Minibinder substitutions against a bacterial AbiEii/AbiGii family toxin

The target was a bacterial nucleotidyl transferase of the AbiEii/AbiGii toxin family.

Target sequence: MKGLKNLSVKELAAYISEYLRKNDIEVVLTGGTCVSIYTKNKYVSLDLDFVVTRYIDMKKIKKLLGKIAFKEKGRHFKHKNIEYFIEFIPPPLSVGEESVKEISEIKVKKYLLKILSPTDCVKDRLAAFYHWNDRQSLYQALMVCKEQDVNLNELKRWSKNEGMINKFLDFKKELLI

Starting minibinder: MYRQYYRIHYAFYLKEAEKTGDKEMFKLLKKFKELFDNADDDDSETSSELFNIMLKLYRLFLQ

Structure prediction before any mutation:
Amino acid sequence: MKGLKNLSVKELAAYISEYLRKNDIEVVLTGGTCVSIYTKNKYVSLDLDFVVTRYIDMKKIKKLLGKIAFKEKGRHFKHKNIEYFIEFIPPPLSVGEESVKEISEIKVKKYLLKILSPTDCVKDRLAAFYHWNDRQSLYQALMVCKEQDVNLNELKRWSKNEGMINKFLDFKKELLI
Amino acid sequence: MYRQYYRIHYAFYLKEAEKTGDKEMFKLLKKFKELFDNADDDDSETSSELFNIMLKLYRLFLQ
Repeated sequence: MKGLKNLSVKELAAYISEYLRKNDIEVVLTGGTCVSIYTKNKYVSLDLDFVVTRYIDMKKIKKLLGKIAFKEKGRHFKHKNIEYFIEFIPPPLSVGEESVKEISEIKVKKYLLKILSPTDCVKDRLAAFYHWNDRQSLYQALMVCKEQDVNLNELKRWSKNEGMINKFLDFKKELLI
Repeated sequence: MYRQYYRIHYAFYLKEAEKTGDKEMFKLLKKFKELFDNADDDDSETSSELFNIMLKLYRLFLQ
């Protein structure tokens, strides 16, 4: 078996997702690593953020990750030979206050990675910009929009429902530059 | 980034508890806030407890 340290971030995310799924833990990749995947690593995140979609005791996750040498360190799971950290987020899967209804899937070799759609990835990054004025997340959202087909009408609808139409207009202005 | 998700979920469940008067939700939310406001990111036990409280809130919300 090839060592885990030789996997790309997309390959590692898919491996972890498949490993957990085989043990009845369903996860969806969210956060900055979605940006890394959708921009082909033009942005790089070291955190693999997984939302757990169903009830699971964190003790089970700790045990399973320990079997593949990922050890608990605070809120992260770390492997001595791997630069990426793993973090888990409890359900529900949401972007801002709205539940995510559709989950994208990427086939990586024979593994299936469940991941936010490009549009929901942008919503996730925009939520940080809207609510915490996180301009790094704004720039990440812009990068995804330039690399992927993103539904701008859906972003506008969602931004209105989040009460953030003015910041959406700022985002759109930046996108057109 | 887990802090952003926790802040959003905390606010969501607080609104739900206020609507329903669910005393168990209020108890869990009070415990969550005390732990979260004082959380040390390097404390694995606190991180696990925060996660577990959110699971309990989610379960109560689904009922």

Nothing was tested at the bench, and all structures and effects on binding were computed predictions.

The predicted affinity conferred by p.Tyr58Val trailed that of the starting design, which remained the working design. Tyr58, in the binder's third helix, had rested against target Pro91 and Pro92, whereas valine only grazed them. Aromatic rings sit well against proline, and the shorter side chain probably left this surface poorly covered.

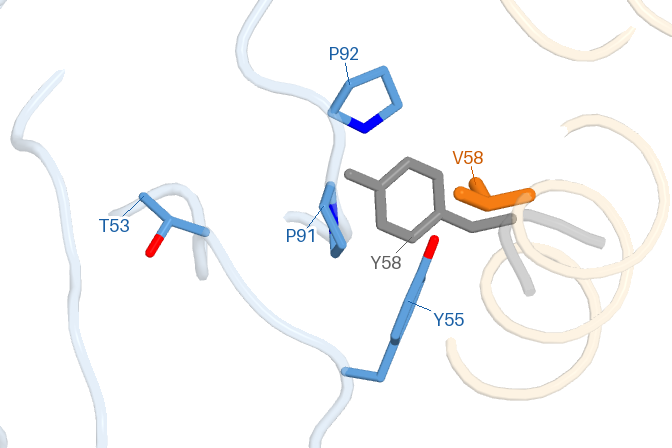
p.Tyr58Val beside target Tyr55, Pro91 and Pro92, with the old side chain gray, the new one orange and target residues blue. Dashes in these pictures mark polar contacts in a single prediction; the description keeps to bonds found in a majority of the models.

Modelled affinity following p.Tyr2Pro/p.Phe51Val turned out lower, and the pair was dropped. In the first helix, proline kept Tyr2's contact with target Glu87 but lost Arg75. In the third, Phe51 had occupied a hydrophobic patch formed by target Val52, Met58, Phe88, Ile89 and Pro90, of which valine reached only Met58 and Pro90. Underfilling that patch was a plausible cost, though the proline may have contributed.

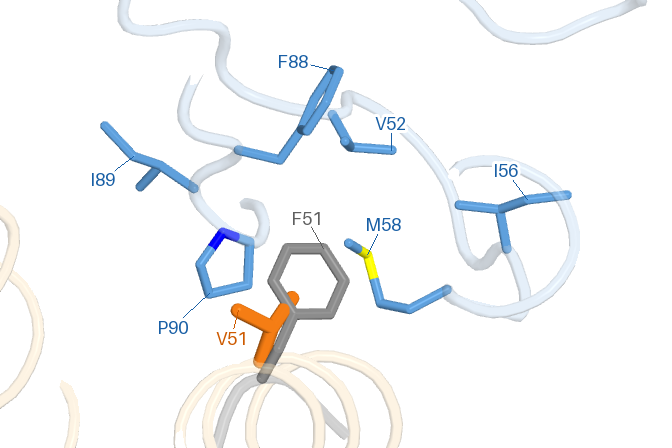
p.Phe51Val among target Val52, Met58, Phe88, Ile89 and Pro90.

It seemed that p.Arg7Glu was favorable to predicted binding, and it entered the working design. Arg7, in the first helix, had hardly reached target Trp132. Glutamate lay against that residue and formed a hydrogen bond with it, as suits a carboxylate near an indole NH. This apparently outweighed the loss of a hydrogen bond between binder Ser48 and target Glu72.

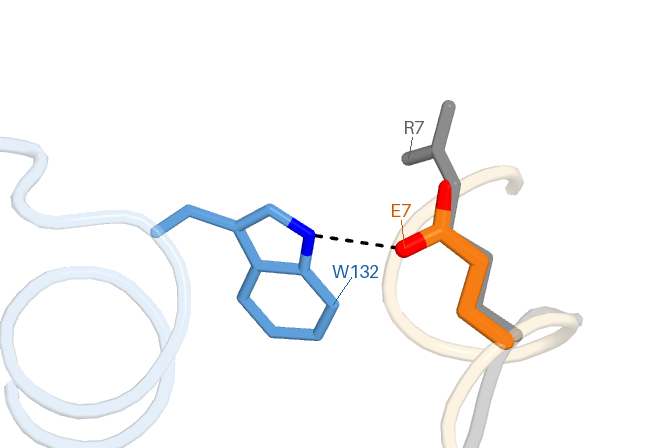
p.Arg7Glu next to target Trp132.

The computed affinity conferred by p.Tyr2Thr roughly equalled that of the working design, so tyrosine stayed. Threonine gave up the ring's contact with target Arg75, but remained against Glu87 and added a hydrogen bond to it. The two changes may have cancelled out.

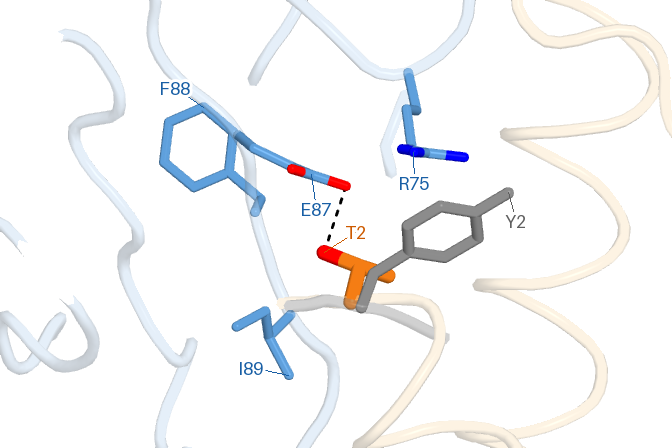
p.Tyr2Thr with target Arg75 and Glu87.

Predicted affinity following p.His9Lys turned out higher, and the substitution was kept. His9, in the first helix, had touched target Pro92 and hydrogen-bonded to Ser94. Lysine instead ran alongside Pro90 and bonded to the backbone of Pro90 and Pro92, whose carbonyls are natural partners for an amino group on a flexible chain. Binder Tyr5 also gained contact with target Asp124 and a hydrogen bond to Arg125, so some of the benefit may have been indirect.

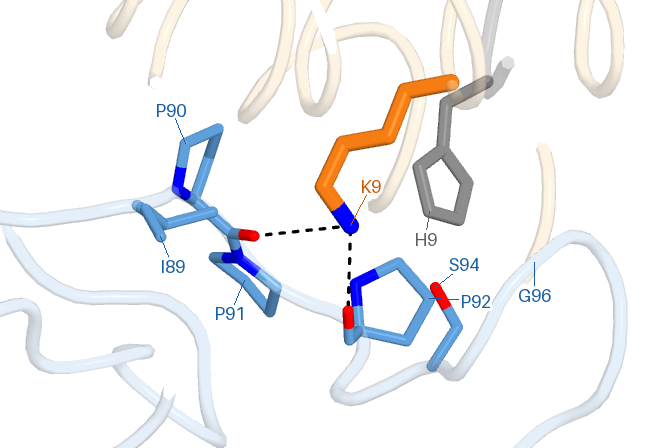
p.His9Lys along target Pro90, Pro91, Pro92 and Ser94.

In the model, p.Ile8Phe/p.Leu55Ser seemed largely inconsequential for binding, and the pair was not adopted. Phenylalanine in the first helix kept Ile8's contacts with target Gly96 and Trp132 and extended to Glu97, Ala127 and His131. Serine in the third helix lost Leu55's contact with target Pro91, stayed against target Tyr55 and hydrogen-bonded to the backbone of Ile56. The added contacts did not explain the flat result.

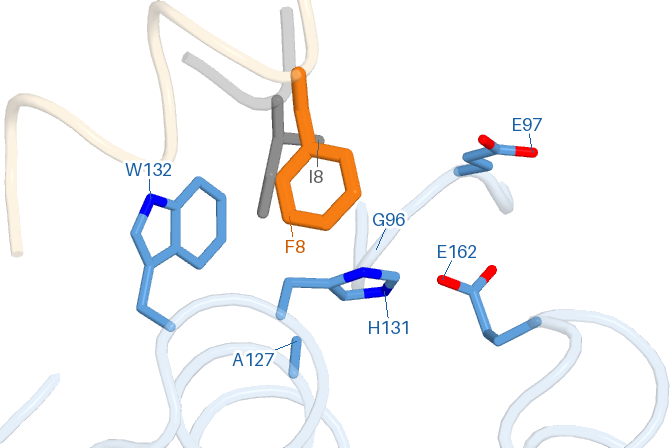
p.Ile8Phe near target Gly96, Glu97, Ala127, His131 and Trp132.

The expected affinity conferred by p.Leu55Lys/p.Tyr58Trp fell short of the working design's, and both were discarded. Like serine, lysine traded target Pro91 for a hydrogen bond to the Ile56 backbone. Tryptophan still covered target Pro91 and Pro92 and also reached Arg54. Its bulk, or the lysine's charge near that arginine, may have been unwelcome, but the contacts showed no clear cause.

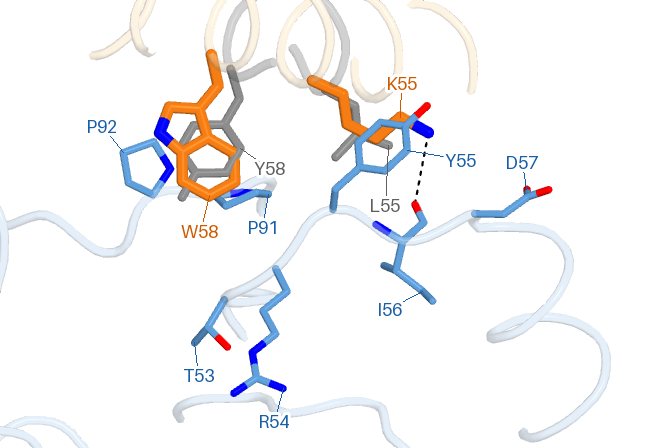
p.Leu55Lys/p.Tyr58Trp with target Arg54, Tyr55, Ile56, Pro91 and Pro92.

Computed affinity following p.Tyr6His turned out far lower, so tyrosine was retained. Tyr6, in the first helix, had lain against target Pro90, which the smaller, more polar histidine scarcely met. Binder Lys9 also lost its bond to the Pro90 backbone and shifted toward target Pro91 and Ser94. The tyrosine therefore probably both covered the proline and helped position the lysine.

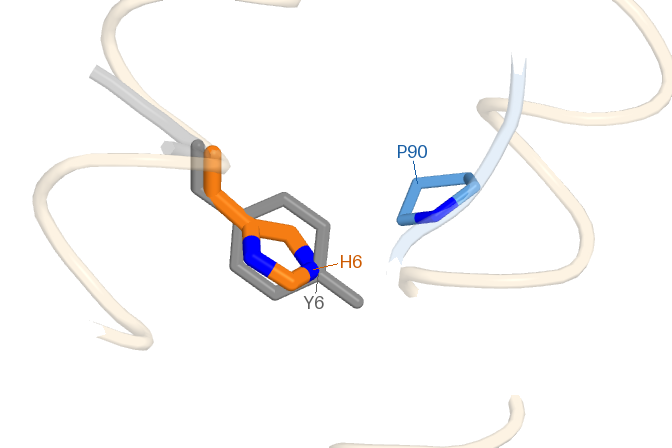
p.Tyr6His beside target Pro90.

It seemed that p.Glu7Phe/p.Lys15Ile was unfavorable to predicted binding, and the working design stood. Phenylalanine still touched target Trp132 but could not hydrogen-bond to it. Lys15, farther along the first helix, had formed a salt bridge with target Glu97, whereas isoleucine found no lasting partner. Either polar loss could have accounted for the decline.

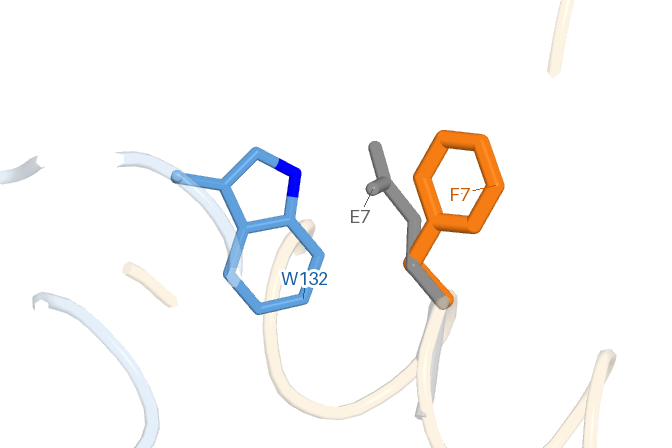
p.Glu7Phe against target Trp132.

The modelled affinity conferred by p.Ser47Tyr/p.Phe51Met trailed that of the working design, and neither was kept. Tyrosine in the third helix touched target Arg75, just as serine had. Methionine retained most of Phe51's hydrophobic partners but missed target Val52, and perhaps filled the patch less well than a rigid ring. Elsewhere, binder Glu7 came away from target Trp132 and binder Tyr5 from Asp124, so the cost may have been spread across the interface.

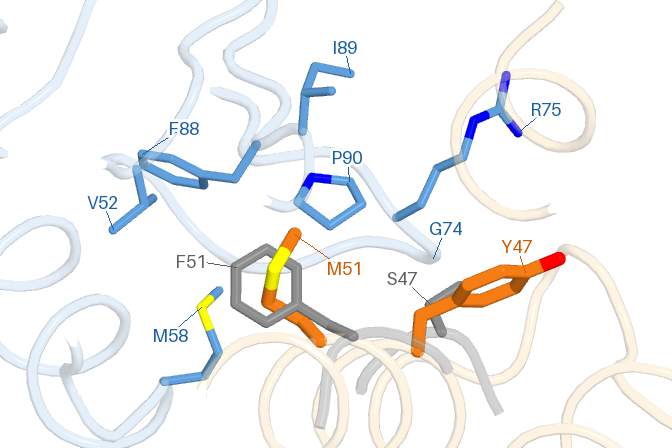
p.Ser47Tyr/p.Phe51Met with target Val52, Met58, Arg75, Phe88, Ile89 and Pro90.

Predicted affinity following p.Met54Tyr/p.Tyr58Phe turned out lower, and this variant was set aside. Tyrosine replaced methionine in the third helix against target Pro90, while phenylalanine kept Tyr58's contacts with target Pro91 and Pro92 and added Arg54. Binder Tyr13 moved onto those two prolines, and binder Tyr2 left target Glu87. These changes offered no clear explanation, although a ring alone at binder position 58 was evidently no guarantee of a good result.

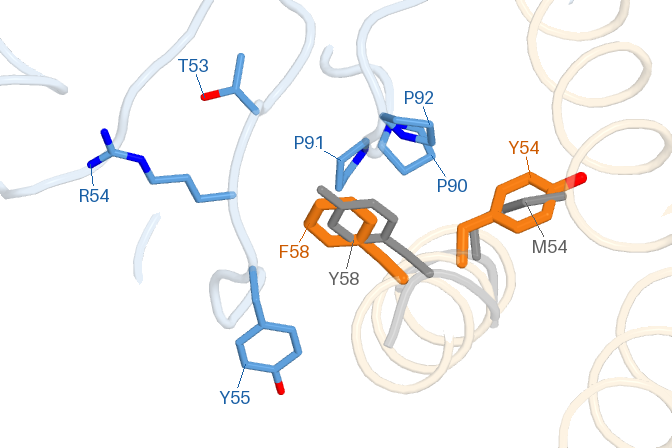
p.Met54Tyr/p.Tyr58Phe beside target Arg54, Pro90, Pro91 and Pro92.

It seemed that p.Tyr13Phe/p.Leu55Ser favored modelled binding, and both were carried forward. Tyr13, in the first helix, had only brushed target Pro91 and Pro92, whereas phenylalanine settled against Pro92. Serine again exchanged contact with Pro91 for a hydrogen bond to the target's Ile56 backbone. As in the earlier serine variant, binder Ser48, Phe51 and Asn52 gained contacts with target Met58, Ile56 and Asp57, respectively, suggesting that a small residue let the third helix sit closer. That earlier pair had brought no predicted gain, however, and neither substitution was tried alone, so the credit belonged to the combination.

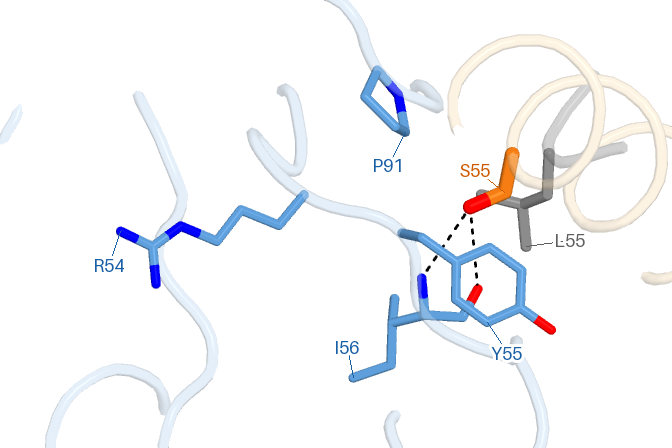
p.Leu55Ser with target Tyr55, Ile56 and Pro91.

The predicted affinity conferred by p.Lys9Arg was below that of the working design, so lysine stayed. Arginine preserved the charge and the hydrogen bonds to the backbone of target Pro90 and Pro92, but leaned against Pro92 instead of Pro90. Such similar contacts explained little, though the broad guanidinium group may have fitted the loop less well than a compact amino group.

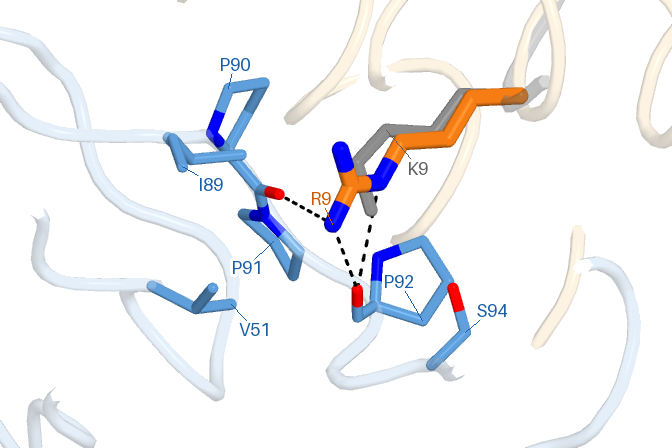
p.Lys9Arg along target Pro90, Pro91, Pro92 and Ser94.

Expected affinity following p.Tyr2Thr/p.Phe12Ile turned out essentially unchanged, and the pair was left out. Threonine again gave up target Arg75 and hydrogen-bonded to Glu87. Isoleucine in the first helix touched target Glu97, where Phe12 had made no consistent contact. A nonpolar side chain beside a glutamate probably had little to offer.

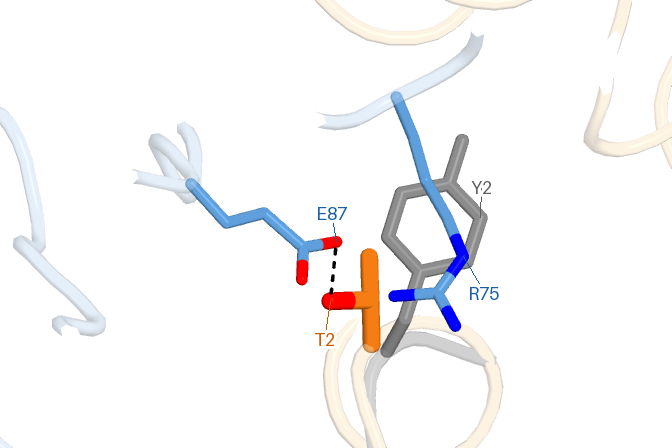
p.Tyr2Thr between target Arg75 and Glu87.

It seemed that p.Tyr5Phe/p.Glu7Tyr worked against computed binding, and it was not adopted. Tyr5, in the first helix, had rested on target Ile89 and Asp124 while hydrogen-bonding to Asp124 and Arg125. Phenylalanine, lacking the hydroxyl, kept only Ile89. Tyrosine at position 7 touched target Trp132 without reproducing glutamate's hydrogen bond. The lost polar interactions were the likely cause, though their separate costs were unknown.

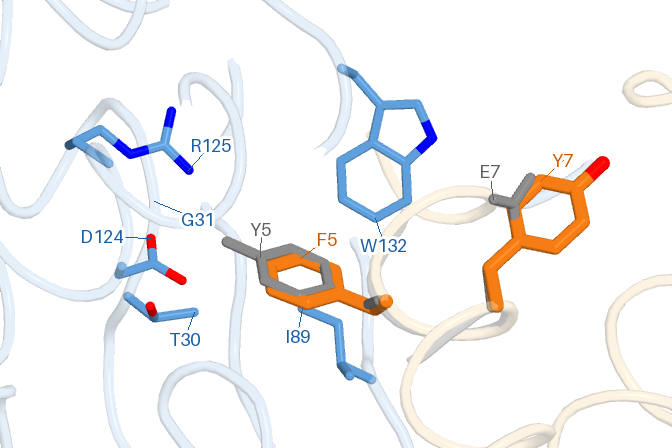
p.Tyr5Phe/p.Glu7Tyr with target Ile89, Asp124, Arg125 and Trp132.

The modelled affinity conferred by p.Tyr5Met/p.Glu7Leu trailed that of the working design, which was left unchanged. Methionine likewise kept only target Ile89, and leucine made no stable contact with the target. The salt bridge from binder Lys15 to target Glu97 also disappeared, as did a backbone hydrogen bond from binder Asp41, in a loop, to target Arg75. Removing both polar groups may have loosened the binder's seating more widely.

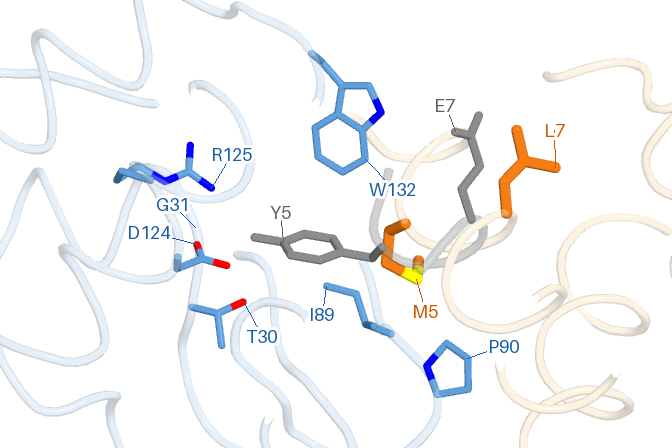
p.Tyr5Met/p.Glu7Leu with target Ile89, Asp124, Arg125 and Trp132.

The best design overall carried p.Arg7Glu/p.His9Lys/p.Tyr13Phe/p.Leu55Ser. It was predicted to bind far better than the starting design, and its interface was modelled with confidence.

Final minibinder: MYRQYYEIKYAFFLKEAEKTGDKEMFKLLKKFKELFDNADDDDSETSSELFNIMSKLYRLFLQ

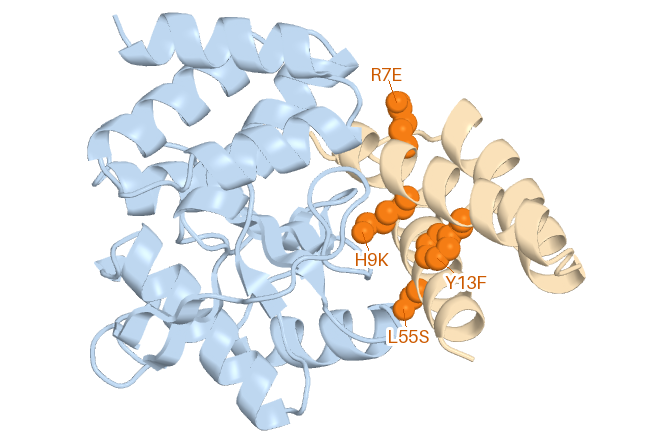
The whole final complex, with the target pale blue, the binder pale orange and the side chains that differ from the start as orange spheres.

The predictions favored a binder that covered the target's Pro90 to Pro92 loop and the adjoining hydrophobic patch with well-fitted aromatic rings. Binder Tyr6 against Pro90 and Tyr58 against Pro91 and Pro92 had the clearest support, since shrinking either alone lowered predicted affinity. Both variants replacing binder Phe51, which contacted target Val52, Met58, Phe88 and Ile89, also fared worse, though each carried a second substitution. Binder Phe13 against Pro92 was favored together with a small Ser55 bonding to the target's Ile56 backbone.

Around that core, the predictions favored specific polar partners: glutamate at binder position 7 for target Trp132, and lysine, rather than histidine or arginine, at position 9 for the proline loop's backbone. Paired substitutions also supported keeping binder Tyr5 for target Asp124 and Arg125, and Lys15 for Glu97. Binder position 2 tolerated either tyrosine or threonine. The changes to avoid, on these predictions, were shrinking the rings over the proline loop, trading polar partners for hydrophobic bulk, and enlarging side chains merely to touch more of the target.